# Binder recognition of a Pseudomonas DUF1508 protein

The target was a DUF1508 domain-containing protein from Pseudomonas.

Target sequence: MKAHYEIHESKNGEMRFQLKDPKGMVILSSTVYTSRASCGKGIESCREHSPFDRFYSRSETGEHSFSLRSSNNRIIGHGGKQATANDRDAVISAVKKYAPTAQIVNYSEEGEGKCKAT

Starting minibinder: MNFSEKQLSIIIDILDDPHSIVATLISEEELKNEKDKEYYDMLKFIAHQITKMVKKAEKAKEEIQNQ

The two are predicted to dock like this:
Amino acid sequence: MKAHYEIHESKNGEMRFQLKDPKGMVILSSTVYTSRASCGKGIESCREHSPFDRFYSRSETGEHSFSLRSSNNRIIGHGGKQATANDRDAVISAVKKYAPTAQIVNYSEEGEGKCKAT
Amino acid sequence: MNFSEKQLSIIIDILDDPHSIVATLISEEELKNEKDKEYYDMLKFIAHQITKMVKKAEKAKEEIQNQ
């Protein structure tokens, strides 16, 4: 399957997205958004900022993780939580590779299990 | 709701920034080894209240667009 974004709604109506690699593994989990529209803007911000290493912050305490931030220093998403820094950096490399062009998959109304071009 | 479609869009835009601040703070707490539960719960409450206001404004916009 192709790398893609999934939009999820919580029971409180809050929206989040996840970026999944071609194996279906989550490589980035977003912050919370108020609406589907703002979540979509968050995905566009992820596409725009994800290619550039300067927007990533790496944590070396405990498990190795990272956050991805926009140019205004707000968190777009986070990931990693790996046993080694090398494994965390591999997840960052996957985000850089897939985030800019991955399509959004909507499981509710626009095609179950199919990617949509955006 | 007595606001215009343009006024509702402005209200939603205004709410987006404080929500983004709170969402960043929530994510920062989630990344910690040991989070401050009371602070974290308050941040999530604030984010939820902002979400409710945005959804109310979006619903009002939809009603105008369907007239």

All structures and binding outcomes described here were computed, not measured.

## Target R74 and the binder's N-terminus

The first trial combined S20G, N33G and K35I. In the binder's first helix, S20 had hydrogen-bonded to target R74, while in its loop N33 had grazed target T61 and G62, and K35 had no steady partner. By the model, the variant was less likely to bind, and the starting design stayed. G20 only brushed R74, and binder I21 and T51 lost their packing on target R74 and T34. Glycine lacks serine's hydroxyl and loosens helices, which may have contributed.

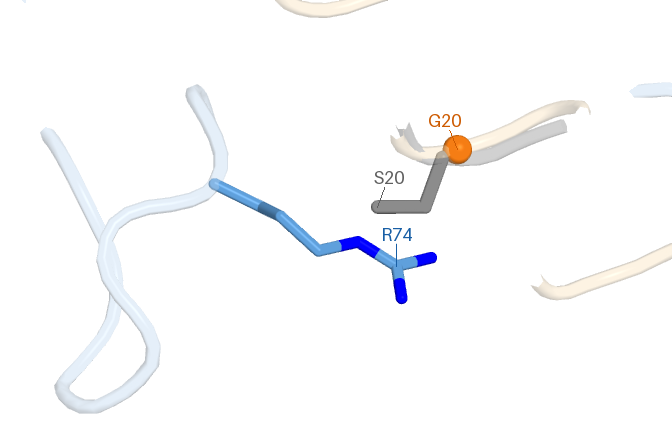
S20G beside target R74, with the old side chain gray, the new one orange and target residues blue. Dashes in these pictures mark polar contacts in a single prediction; a bond that most other predictions lack is treated as absent in the text.

Next came N2K, at a binder N-terminal position with no lasting target contact. The model rated binding about as likely as before, so the swap was not kept. Lysine found no partner either, which probably explained the indifference.

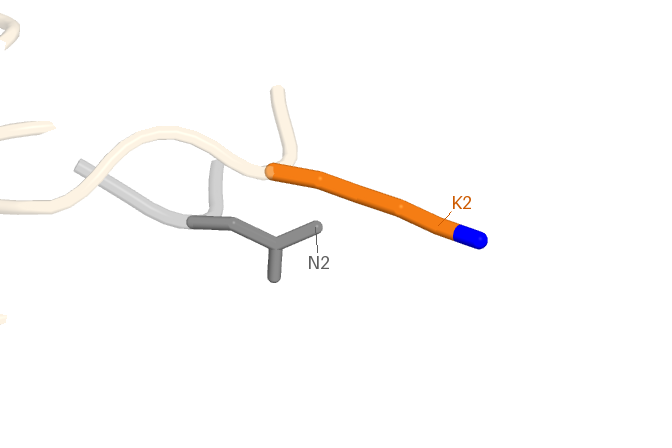
N2K, with no target residue close enough to be drawn.

S20G returned with I21W and E58K. Binder S20 and I21 had both engaged target R74, and E58, in the second helix, had hydrogen-bonded to target S35. Binding became far less likely in the model, which could not place the variant reliably. A lost hydroxyl, a bulky indole or a reversed charge could each have been responsible.

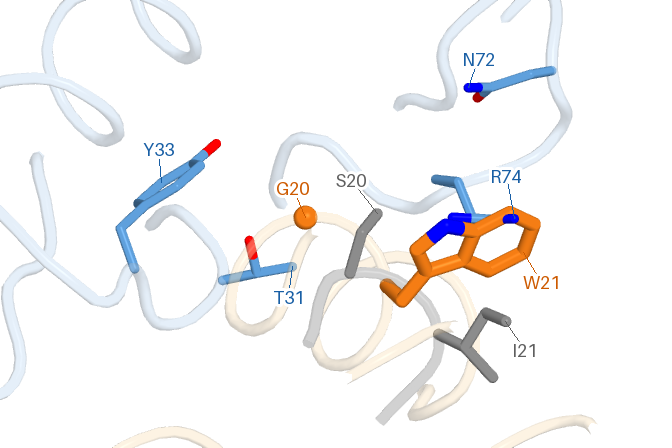
I21W and S20G laid onto the earlier pose, near target T31, Y33, N72 and R74.

## Contacts along both helices

A47M lengthened a second-helix alanine that had lain just within reach of target E14. This swap alone left the binder far less likely to bind, by the model, with no dependable pose. Methionine may have needed more room than the site offered, though so faint an original contact explained little.

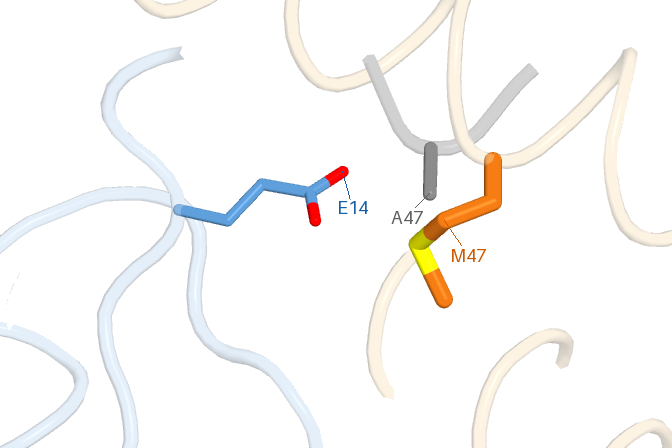
A47M near target E14.

The next trial joined H19Y, L31Q and V54I. Binder H19 had rested against target V32, Y33 and T34, L31 against target H78, and V54 against target T34. The model judged binding far less likely and settled on no convincing complex. Enlarging two packed side chains while making another polar may have spoiled the fit.

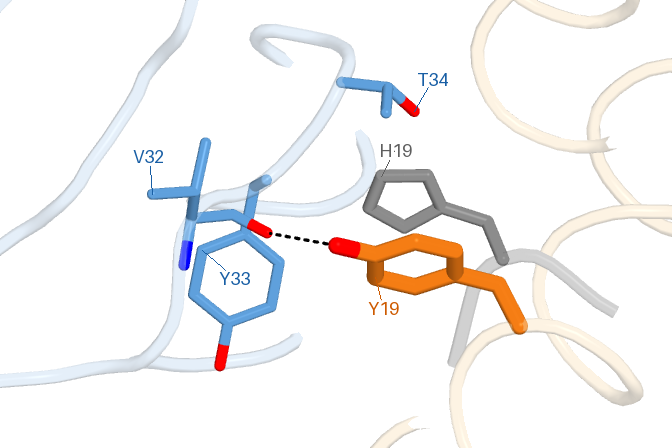
H19Y beside target V32, Y33 and T34.

I21V, E28W and E58L altered binder residues that had, respectively, packed on target R74, formed a salt bridge with target R69 and hydrogen-bonded to target S35. The variant was far less likely to bind, by the model, and its placement was uncertain. Neither tryptophan nor leucine could reproduce a carboxylate's interactions, a plausible cost.

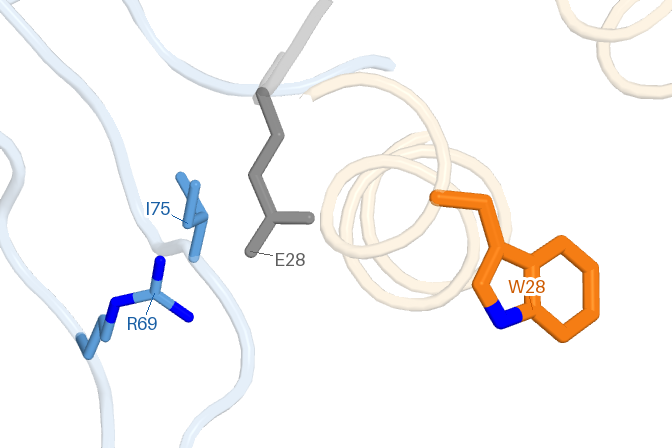
E28W laid onto the earlier pose, near target R69 and I75.

D17N was tried with I26L and V54A. Binder D17 had held target R74 through a salt bridge and a backbone hydrogen bond, I26 had no regular partner, and V54 had leaned on target T34. Modelled binding was far less likely, with no trustworthy pose, so the starting design remained the best design so far. Asparagine removed the charge facing R74 and alanine offered less packing surface, but their effects could not be separated.

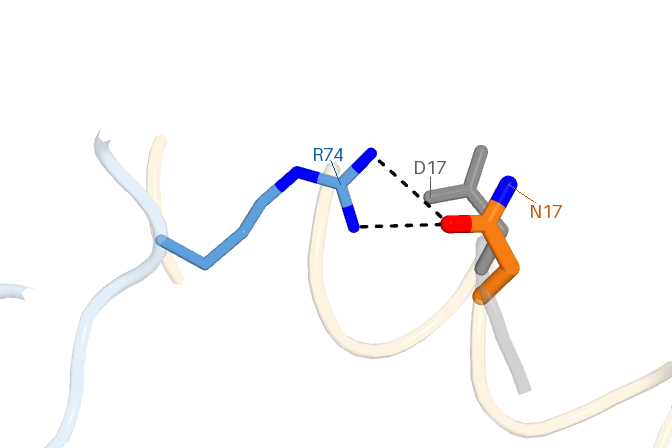
D17N beside target R74.

## Target I75 and the neighbouring surface

S27V replaced a first-helix serine that had sat against target I75. The model found this binder far more likely to bind, and it became the best design so far. V27 packed against target T31 and H78 as well as I75, and binder A23 now reached target T31. Valine's compact, nonpolar branch probably covered this patch better than a hydroxyl could.

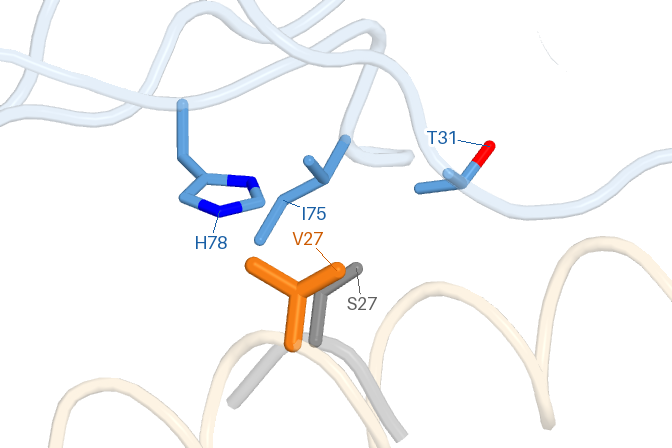
S27V among target T31, I75 and H78.

On that background came A23Y, K55N and E58K. Binder A23 had packed on target T31, K55 had lain against target G13 and hydrogen-bonded to the backbone of G13 and T34, and E58 had only skimmed target S35. The combination was far less likely to bind, by the model, and was dropped. Y23 met target V32 instead, N55 and K58 bonded to the backbone of target N12 and T34, and V27 lost target H78. The binder seemed to have shifted, and its new hydrogen bonds evidently did not compensate.

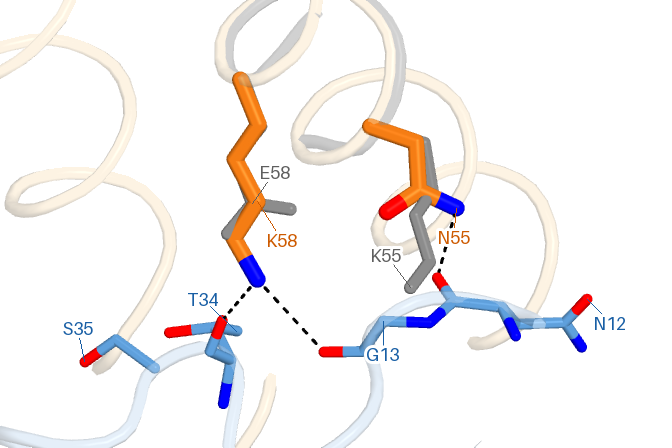
K55N and E58K near target N12, G13, T34 and S35, with the old binder laid onto the new pose.

A23H, T24W and V27M enlarged neighbouring first-helix residues. Binder A23 had touched target T31, T24 had packed on target I75 and hydrogen-bonded to its backbone, and V27 had spanned target T31, I75 and H78. The modelled chance of binding fell sharply, and no credible pose emerged. So much added bulk probably kept the helix from seating.

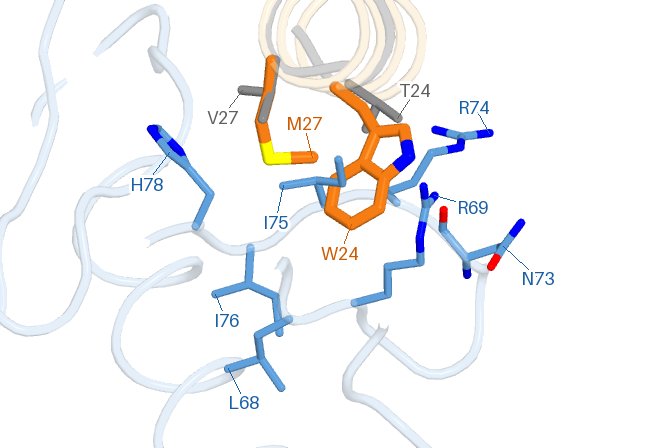
V27M and T24W laid onto the earlier pose, near target R69, R74, I75 and H78.

T51V, K56A and I64V all lay in the binder's second helix, where only T51 had a steady partner, target T34. Binding was less likely, according to the model. V51 kept T34 and added target E14, while binder D16 gained a hydrogen bond to T34. These contacts did not account for the decline.

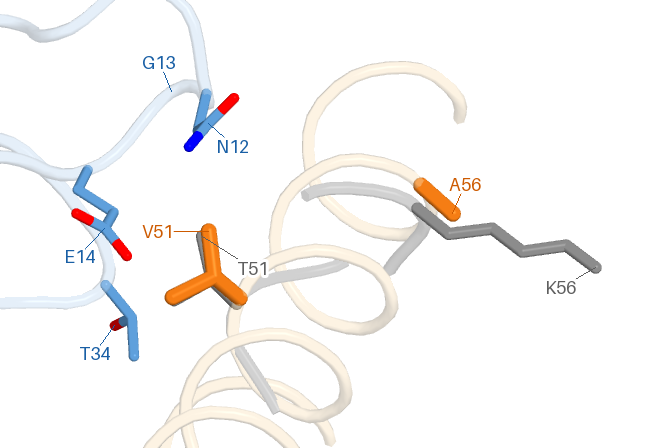
T51V and K56A, with target N12, G13, E14 and T34.

T24A removed the binder threonine that had both packed on target I75 and hydrogen-bonded to its backbone. By the model, the result was far less likely to bind. A24 still touched I75, but the hydrogen bond vanished, as did the packing of binder I21 on target R74 and A23 on target T31. A new salt bridge from binder D16 to R74 did not rescue it. Threonine's hydroxyl had probably anchored the helix against the target backbone.

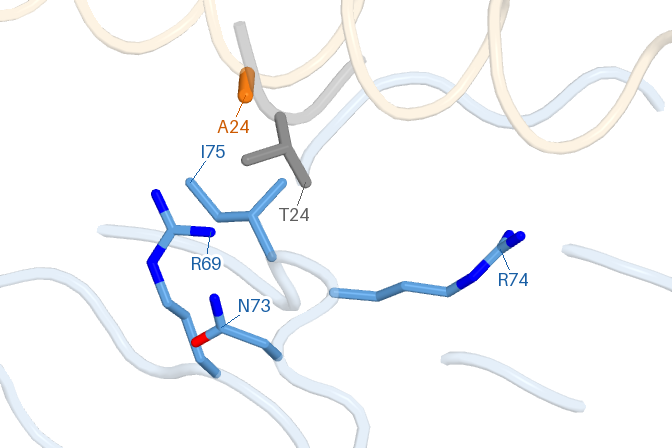
T24A near target R69, N73, R74 and I75.

V27S restored the original serine, alongside H48R and I64V. Binder V27 had covered target T31, I75 and H78, H48 had rested on target N12, and I64 had no steady contact. The model made this variant far less likely to bind, and the S27V design stood. S27 retained only I75, binder A23 lost T31, and R48 scarcely reached N12. This mirrored the earlier gain from valine, although H48R may have added to the loss.

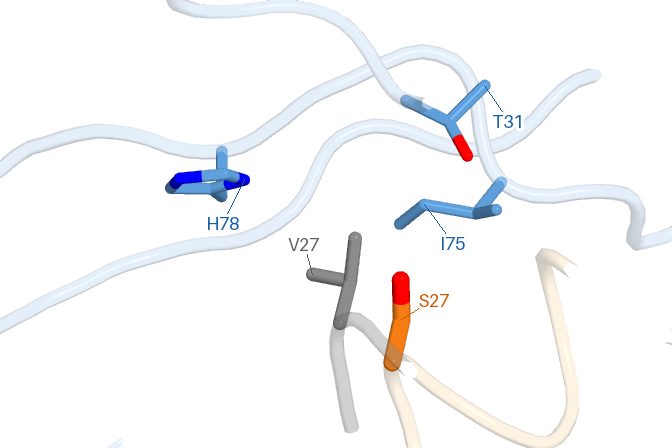
V27S among target T31, I75 and H78.

## Target N12 to E14 and the interface edges

N2K reappeared with T51F and A57T. Of these binder positions, only T51 had made steady contact, with target T34. The variant was more likely to bind, by the model, and all three swaps entered the best design so far. F51 spread across target N12, G13, E14 and T34, and binder D16 hydrogen-bonded to T34, while K55 let go of G13. A broad ring may have covered this surface better than threonine or valine. Since K2 and T57 had no partners, T51F was the likeliest cause, but it was never tested alone.

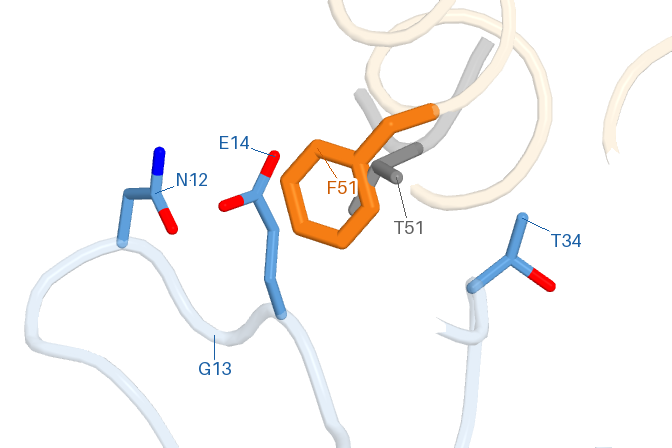
T51F against target N12, G13, E14 and T34.

L31F put an aromatic ring in place of the binder leucine that had packed on target H78. In the model, binding became far less likely. F31 reached target F66 and S67 as well as H78, but binder A23 lost target T31. The ring may have wedged the first helix out of position despite touching more of the target.

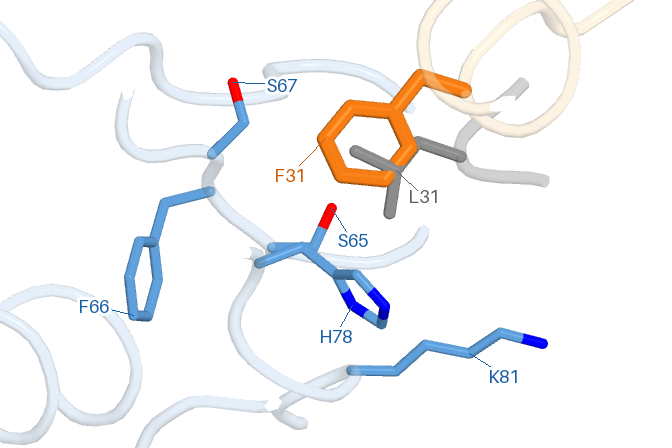
L31F near target S65, F66, S67, H78 and K81.

D13S, A60E and E62K each changed a charge. Binder D13 had lightly touched target K41, and A60 and E62 had no stable partners. The model considered binding far less likely and gave no reliable arrangement. Lost attraction to K41 was conceivable, but the contacts did not explain so large an effect.

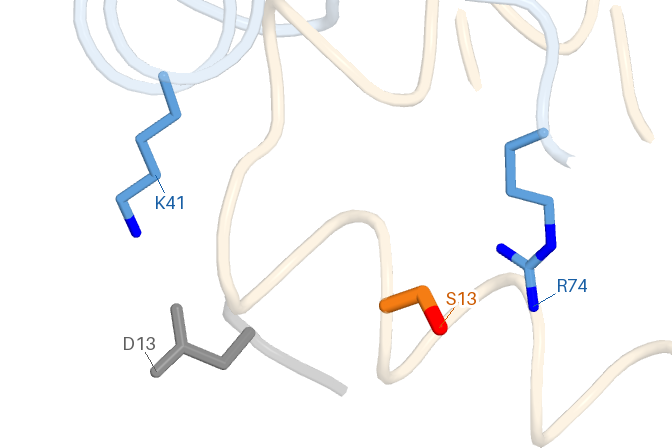
D13S laid onto the earlier pose, near target K41 and R74.

S20V, V27I and E30Q all fell in the binder's first helix. S20 had hydrogen-bonded to target R74, V27 had packed on target I75 and H78, and E30 had grazed target K81. This variant was far less likely to bind, by the model, and could not be placed with confidence. The missing hydroxyl or a crowded position 27 may have mattered, and none of the swaps was kept.

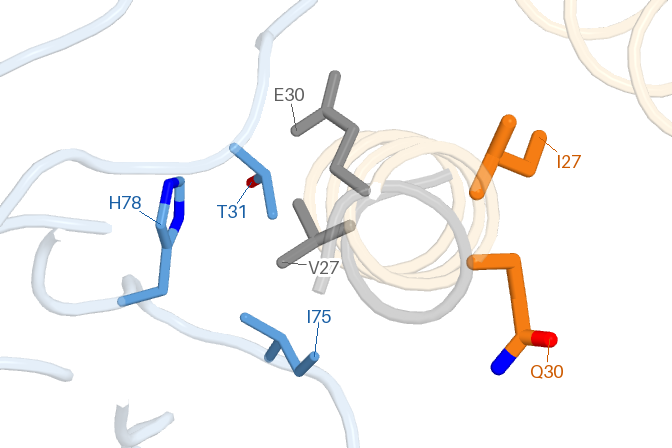
V27I and E30Q laid onto the earlier pose, near target T31, I75 and H78.

## What this target wants

The best design overall carried N2K, S27V, T51F and A57T. By the model, it was far more likely to bind than the starting design, and its interface was predicted with confidence.

Final minibinder: MKFSEKQLSIIIDILDDPHSIVATLIVEEELKNEKDKEYYDMLKFIAHQIFKMVKKTEKAKEEIQNQ

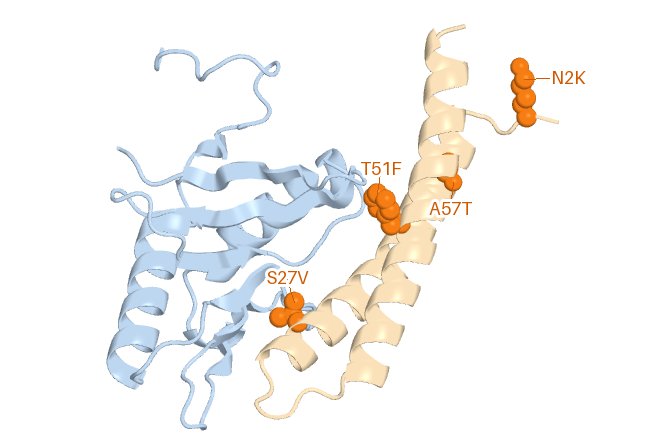
The final complex, with the target pale blue, the binder pale orange and the changed side chains as orange spheres.

The predictions favored a closely fitted first helix. Single swaps gave the clearest support to valine at binder position 27, against target I75 and H78, threonine at 24, bonded to the I75 backbone, and leucine over phenylalanine at 31. Combined swaps suggested keeping binder D17, S20 and I21 around target R74, acidic E28 opposite target R69, H19 on target V32 to T34, and a small residue at 23.

On the second helix, the predictions favored alanine over methionine at 47 and, less certainly, an aromatic ring at 51 over target N12 to E14 and T34, with V54 retained. They argued against added bulk at 23, 24, 27 or 31 and against removing the polar groups that held the target's arginines and backbone. Extra contacts were a poor guide when they came at the expense of the first helix's fit.